Researcher: How does a nanobody grip a site where greasy side chains from helices and strands lie beside charged loops? The target is an acyl-CoA thioesterase from an Actinomycetota bacterium.

Target: MRWSDMDALGHVHNAAFLNYFELARAQLVFSALRLPGDYGIGLVVRRHEIDYVRQLIYRPTPVAVETSVAAVGRTSLTLTGWVGEPDEDIRYATITTVLVAVDPSAGAAVGIPDPIREALLADSGEN

Starting nanobody: QVQLQESGGGLVQAGGSLRLSCATSTHISSFYGMAWFRQAPGKEREFVAVLVNAVDITDYANSVKNRFTISRDNAKNTVYLQMNSLKPEDTAVYYCAATNYYFWGGSEKLYNNWGQGTQVTVSS

A model of the two together, with the target as the first chain:
């Protein structure tokens, strides 16, 4: 945790949870991108939906962040995730994120190529 | 309009070193990734190195791995390419690029901001 992650009451800012989820999401997506080949397709975030379940007090020890693939549509990827305790059933926030595959030269949504779809589905349930 | 400006190119003997700089007009953290590409005469532009800002991860083309290092200085809004053990085949115009996409591979179309390039010439 960083000093900038705290509000005036020593609680972790709601905005800091977005940063935690961003890191986990990037690690998941870049894990899938280790496939051979270059597809020329980017993902952009279309939507986040976040529930702030429990206040998190600043501490030096790490929290657990988990992200997984919830669905892979034709042009979209839906991820779910949570921030919580590593060894306990305690959660601070949950998220659902929708990303859309785009071809930057066309500026439009495109189908997720089969090799990427297979990689994302194979990583489902892992972090 | 984001501006990227490369500098530090020049003429160097084989086995020598150069450090390229890419200054940005915005904070580097505003991009998911920053990369270096190069284009040798008569060839297509090719991927060299990338820094993925969100996860602070780097990756390199096989031809430059262990010889080149990409790094950044956030306070100066600058990305660097340290090039060691230079070879004549490293001769090219080197371009800095940035992207706001989660991206797959080294395709140049995934980078939506480009510098004008700096020449690196490695003599044998």
């Amino acid at each position: 945790m960083r000093w900038s992650d705290m509000d005036a009451l020593g609680h972790v800012h709601n905005a800091a949870f977005l940063n935690y989820f961003e890191l986990a999401r990037a690690q998941l997506v870049f894990s899938a991108l280790r496939l051979p080949g270059d597809y020329g397709i980017g993902l952009v975030v279309r939507r986040h939906e976040i529930d702030y379940v429990r206040q998190l007090i600043y501490r030096p020890t790490p929290v657990a962040v988990e992200t997984s693939v919830a669905a892979v549509g034709r042009t979209s990827l839906t991820l779910t995730g949570w921030v919580g305790e590593p060894d306990e059933d305690i959660r601070y926030a949950t998220i659902t994120t929708v990303l859309v595959a785009v071809d930057p030269s066309a500026g439009a949504a495109v189908g997720i190529p089969d090799p990427i779809r297979e990689a994302l589905l194979a990583d489902s349930g892992e972090n | 309009q984001v501006q990227l400006q490369e500098s530090g190119g020049g003429l160097v003997q084989a086995g020598g070193s150069l450090r390229l700089s890419c200054a940005t007009s915005t904070h580097i953290s505003s991009f998911y990734g920053m990369a270096w590409f190069r284009q040798a005469p008569g060839k297509e532009r090719e991927f060299v190195a990338v820094l993925v800002n969100a996860v602070d991860i780097t990756d390199y083309a096989n031809s430059v791995k262990n010889r080149f290092t990409i790094s950044r200085d956030n306070a100066k809004n600058t990305v660097y390419l340290q090039m060691n053990s230079l070879k004549p085949e490293d001769t090219a115009v080197y371009y800095c690029a940035a992207t706001n996409y989660y991206f797959w591979g080294g395709s140049e179309k995934l980078y939506n901001n480009w510098g004008q390039g700096t020449q690196v010439t490695v003599s044998s």

Modeller: All structures and binding changes here are computed, not measured. Numbering is sequential along each chain, not by an antibody scheme.

Researcher: In the binder's CDR3, Tyr101 rests against target Gly42, Val44, Val102 and Pro104. Is Y101R harmful or helpful?

Modeller: Harmful, by prediction. The mutant has no reliable pose, but arginine probably brings an unwelcome charge to a nonpolar patch.

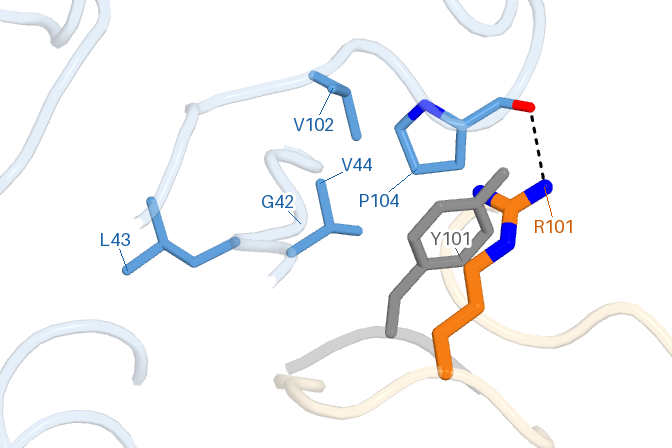
Y101R beside target Gly42, Val44, Val102 and Pro104, with the old side chain gray, the new orange and the target blue. Dashes in these pictures mark polar contacts in a single prediction; the text follows the consensus of the predictions, so the two can differ.

Researcher: Binder Tyr102 touches target Ala26, Val29, Leu43 and Leu99, hydrogen-bonds to Arg25 and pairs backbones with Leu43. Would Y102N make a poorer binder?

Modeller: Yes, a poorer one is predicted. Its placement is uncertain; small, polar asparagine presumably cannot fill the ring's space.

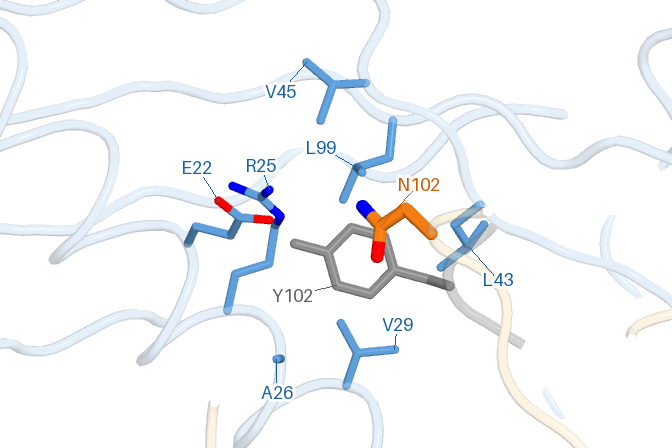
Y102N among target Arg25, Ala26, Val29, Leu43 and Leu99.

Researcher: Binder Val55, in CDR2, contacts target Ala26 and Gln27. Binder Phe103 grazes target Phe30, Leu33 and Ile41, while Lys109 meets target Gly40 and salt-bridges Asp103. Is V55I with F103G and K109R a downgrade?

Modeller: No, a predicted upgrade, and it becomes the reference for comparison. Ile55 also reaches target Leu23, Gly103 skims target Leu33, and Arg109 makes only light contacts, without the bridge. Binder Asp59 gains a salt bridge to target Arg34, and Ser107 a hydrogen bond to target Asp38, while binder Leu110 loosens. No single replacement can take the credit.

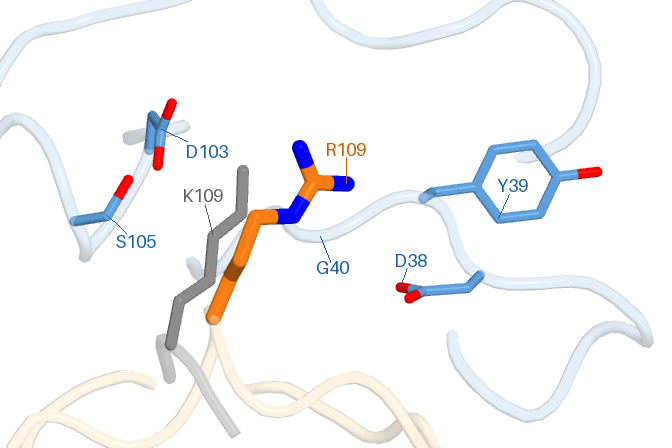
K109R near target Asp38, Gly40 and Asp103.

Researcher: Does D59I with Y101D and Y102W improve binding, or is it a liability? It alters that new bridge and both tyrosines' nonpolar contacts.

Modeller: A severe predicted liability, with no dependable pose. A lost charge pair, a buried carboxylate and an oversized ring could each contribute.

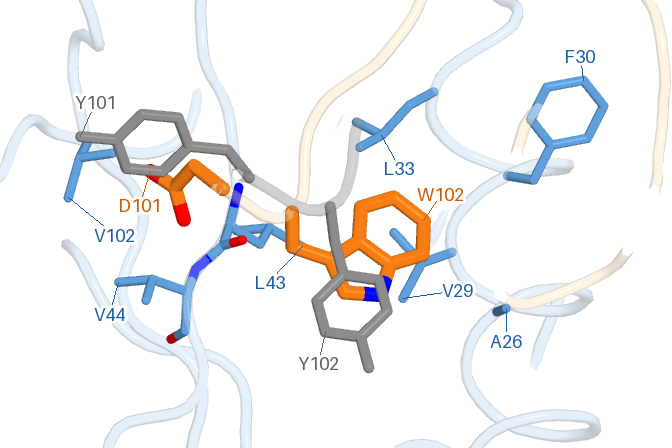
Y102W and Y101D overlaid on the earlier pose, near target Val29, Phe30, Leu43 and Val44.

Researcher: Binder Trp104 lies against target Leu33 and Arg34. Does W104Y hurt or help?

Modeller: Neither; it is modelled as roughly neutral, so tryptophan stays. Tyrosine only brushes target Leu33 and Gly37, and binder Asp59 loses its bridge, suggesting those contacts matter little.

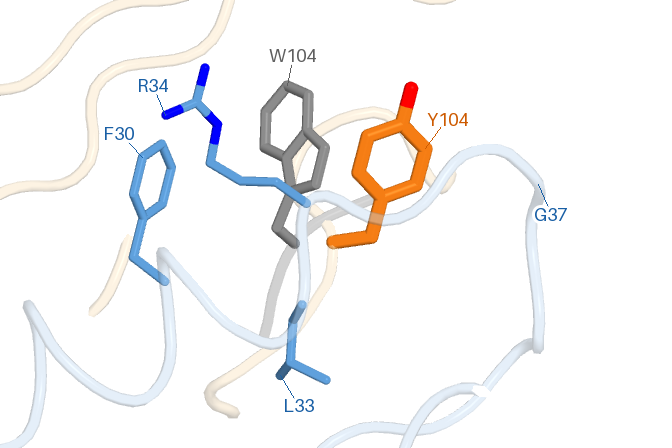
W104Y near target Leu33, Arg34 and Gly37.

Researcher: Suppose V52W were present in CDR2, where valine touches target Phe30. Would binding suffer?

Modeller: No, it is expected to improve, and this becomes the reference. Trp52 keeps the same partner, perhaps covering its ring more broadly. Binder Asp59 and Trp104 both let go of target Arg34.

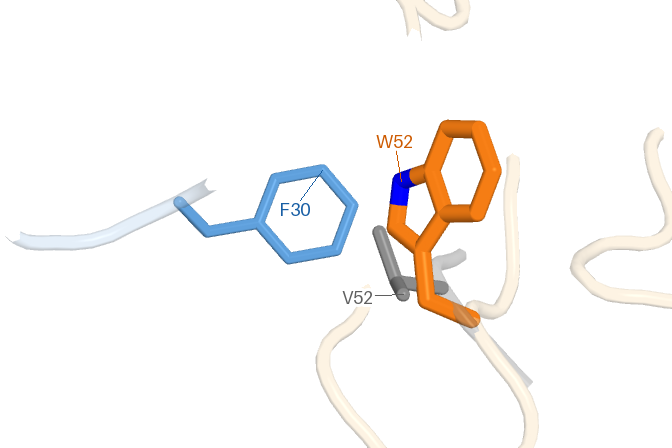
V52W beside target Phe30.

Researcher: Binder Leu110 now just skims target Ile41, Gly42 and Pro104. Should L110F count as a downgrade?

Modeller: Yes, a predicted downgrade. Phenylalanine skims the same residues, so the contacts do not explain it.

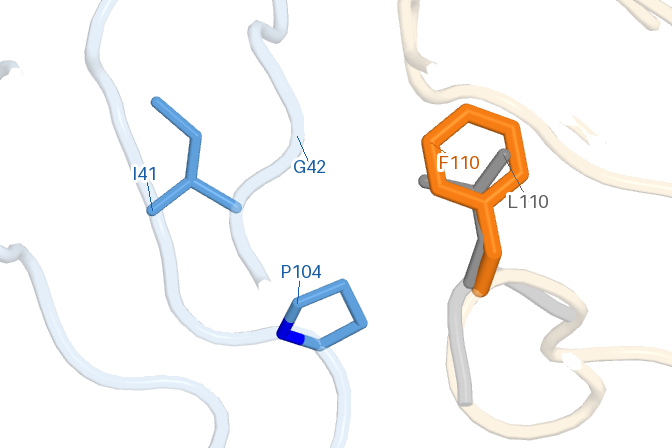
L110F near target Ile41, Gly42 and Pro104.

Researcher: Binder Tyr101 and Tyr102 hold their nonpolar patches, the latter also touching target Phe30, while binder Ser107 lacks a steady partner. Is Y101R with Y102S and S107I an improvement or a liability?

Modeller: A large computed liability, without a trustworthy pose. Losing both rings to polar side chains is the likely cause, though the share of S107I is unknown.

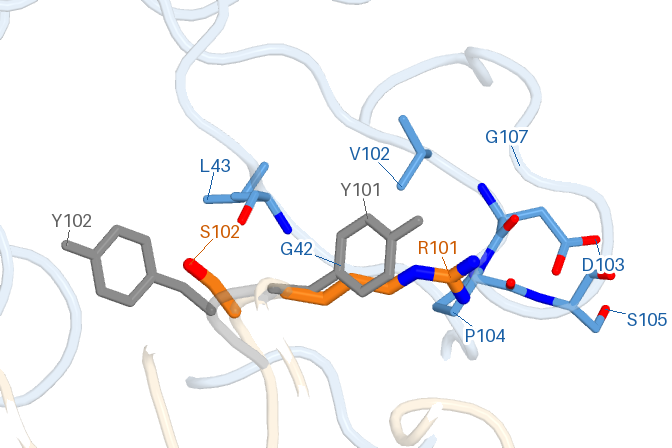
Y102S and Y101R overlaid on the earlier pose, near target Gly42, Leu43, Val102 and Pro104.

Researcher: In this reference, binder Trp104 only grazes target Gly37 and Asp38. Is W104Y harmful or helpful here?

Modeller: Helpful, the prediction says, and it is carried forward. Tyr104 settles against target Asp38. This replacement was neutral before, so binder Trp52 may have shifted how the loop sits.

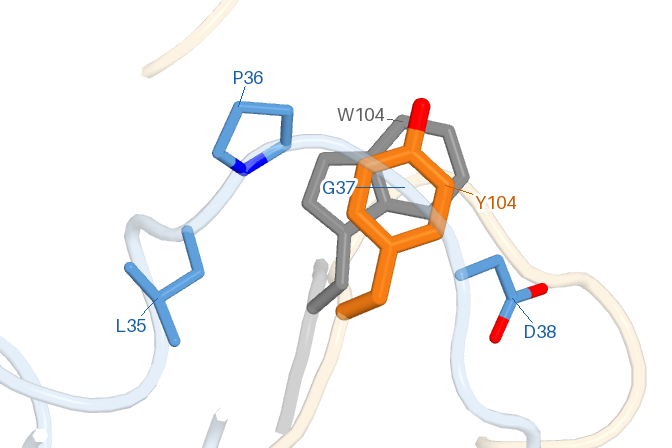
W104Y near target Pro36, Gly37 and Asp38.

Researcher: Besides that Tyr104 contact, binder Arg109 now salt-bridges target Asp103, and Tyr32 in CDR1 brushes target Leu43, Val44 and Val45. Would Y32I, Y104N and R109K together make a poorer binder?

Modeller: Yes, as modelled. Ile32 grazes target Glu22 and Phe30, Asn104 hydrogen-bonds to target Gly37's backbone, and Lys109 forms no bridge, although binder Asp59 regains its own. The new polar contacts may not repay the losses, but the causes cannot be separated.

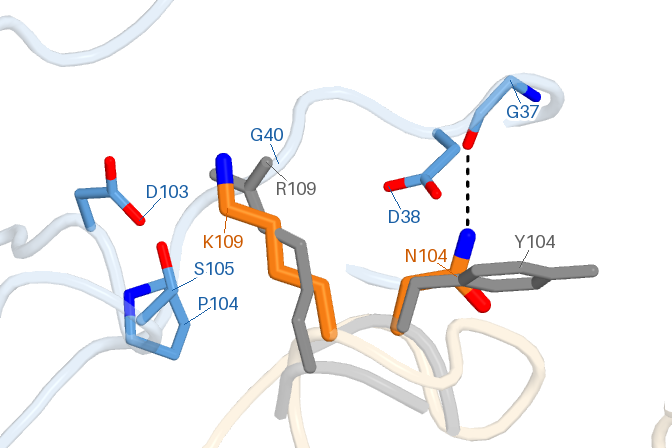
R109K and Y104N near target Gly37, Asp38 and Asp103.

Researcher: Binder Gly103 lightly touches target Phe30, Leu33 and Ile41. Is restoring phenylalanine, G103F, a step down?

Modeller: Yes, predicted binding falls. The ring makes only glancing contacts, binder Tyr104 moves from target Asp38 to Leu33 and Arg34, and binder Leu110 meets target Gly40. Glycine may permit a better loop shape.

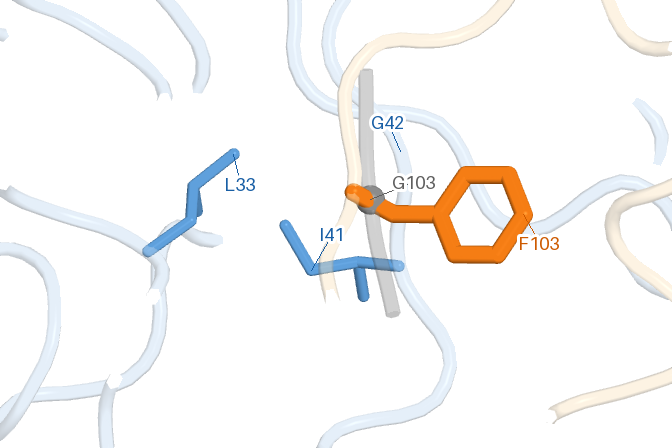
G103F near target Leu33, Ile41 and Gly42.

Researcher: Binder Trp52 covers target Phe30, Asn100 skims target Leu43 and Val44, and Tyr101 occupies its usual patch. Does W52V with N100L and Y101L improve binding or cost it?

Modeller: It costs heavily in the prediction. Val52 and Leu101 keep the same partners, while Leu100 has no consistent one. Undoing the favorable tryptophan probably contributes, but the contacts hardly explain so large a drop.

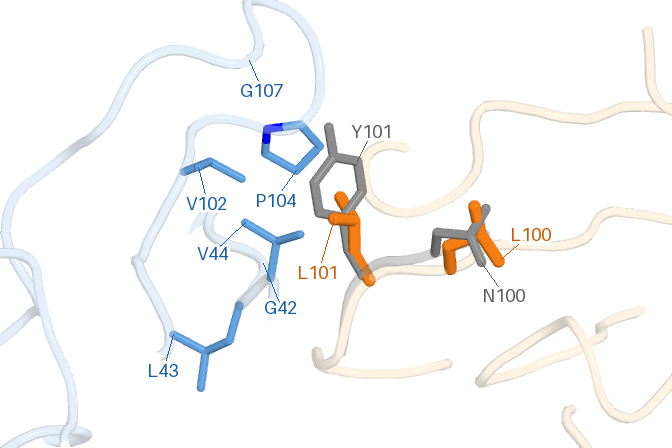
Y101L and N100L near target Leu43, Val44, Val102 and Pro104.

Researcher: Is Y101L alone, against target Gly42, Val44, Val102 and Pro104, harmful or helpful?

Modeller: Neither; predicted binding is about level, and tyrosine stays. Leucine keeps all those contacts, so nonpolar bulk seems sufficient. That points to W52V, N100L or the combination for the previous loss.

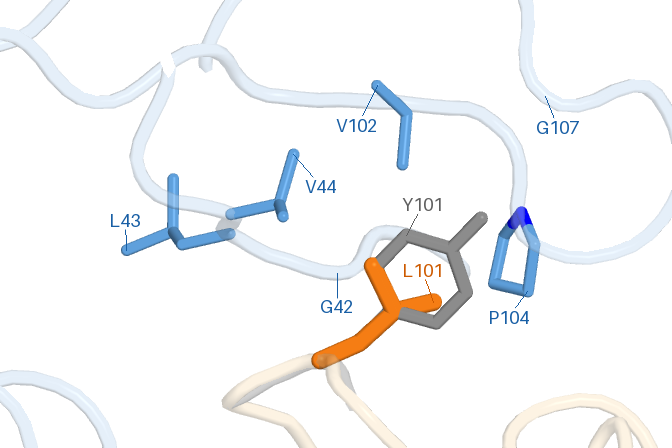
Y101L against target Gly42, Val44, Val102 and Pro104.

Researcher: Suppose Y32W, R109L and L110S were present, changing the bridge to target Asp103 and light contacts around target Val44 and Ile41. Would binding weaken?

Modeller: Yes, greatly, by prediction. No convincing pose emerges. Losing the charge pair is a plausible cause, but either other replacement could matter.

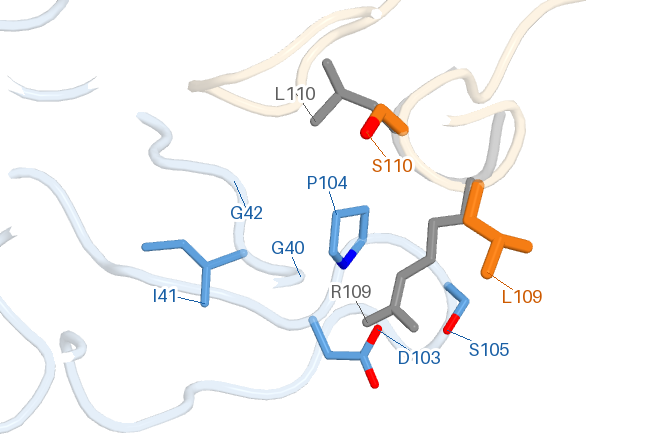
R109L and L110S overlaid on the earlier pose, near target Ile41, Asp103 and Pro104.

Researcher: Binder Tyr32 only brushes target Leu43, Val44 and Val45. Is Y32Q a downgrade from the reference?

Modeller: Yes, a computed downgrade. Glutamine grazes target Glu22 instead, and binder Ile55 loses target Gln27. Tyrosine may help position the neighboring loops.

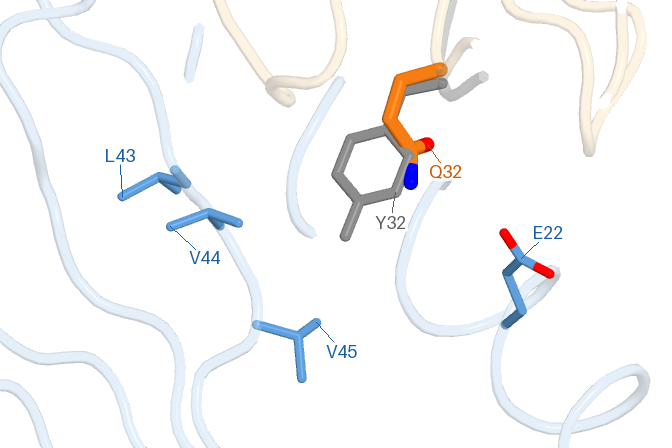
Y32Q near target Glu22, Leu43, Val44 and Val45.

Researcher: Where binder Leu110 skims target Ile41, Gly42 and Pro104, is L110Y an improvement or a liability?

Modeller: A predicted liability. Tyrosine presses against target Asp38, Ile41 and Pro104 and hydrogen-bonds to Asp38 and the Ile41 backbone, but binder Ser107 loses its bond to target Asp38. Since phenylalanine also fares worse, a ring may fit poorly here despite added contacts.

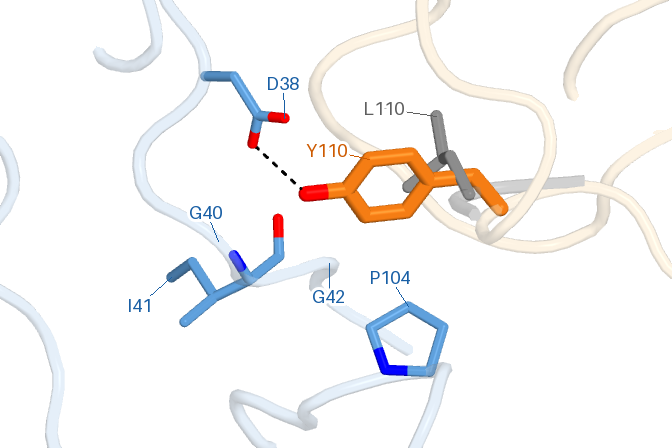
L110Y near target Asp38, Ile41 and Pro104.

Researcher: Which design comes out best?

Modeller: The one carrying V52W, V55I, F103G, W104Y and K109R. It is predicted to bind far better than the start, with moderate confidence in its interface.

Its sequence: QVQLQESGGGLVQAGGSLRLSCATSTHISSFYGMAWFRQAPGKEREFVAVLWNAIDITDYANSVKNRFTISRDNAKNTVYLQMNSLKPEDTAVYYCAATNYYGYGGSERLYNNWGQGTQVTVSS

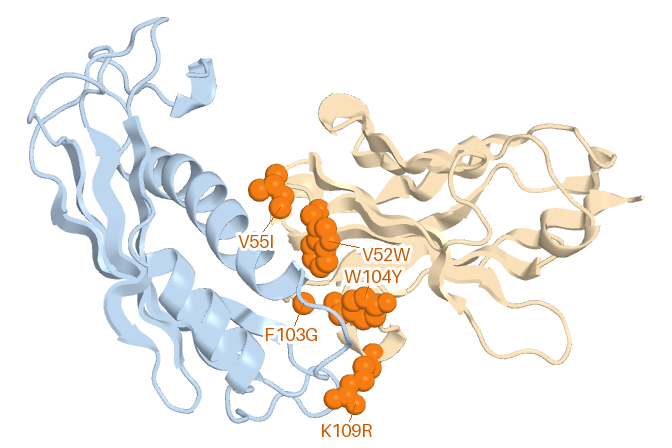
The final complex, target pale blue and binder pale orange, with side chains that differ from the start as orange spheres.

Researcher: What does this target want from a binder?

Modeller: The predictions favor a nonpolar core. Binder Tyr102 lies between helix and strand, hydrogen-bonding to target Arg25 and the Leu43 backbone, and tyrosine or leucine at binder position 101 covers target Val44, Val102 and Pro104. In CDR2, Trp52 and Ile55 cover the helix around target Phe30.

At the rim, they favor binder Tyr104 and Ser107 against target Asp38, and Arg109 opposite target Asp103, although neither Arg109 nor Ile55 is assessed alone. They also favor keeping binder Tyr32, Gly103 and Leu110, however light their contacts. They disfavor charged or small polar side chains in place of the two core tyrosines, and aromatic rings at binder positions 103 and 110.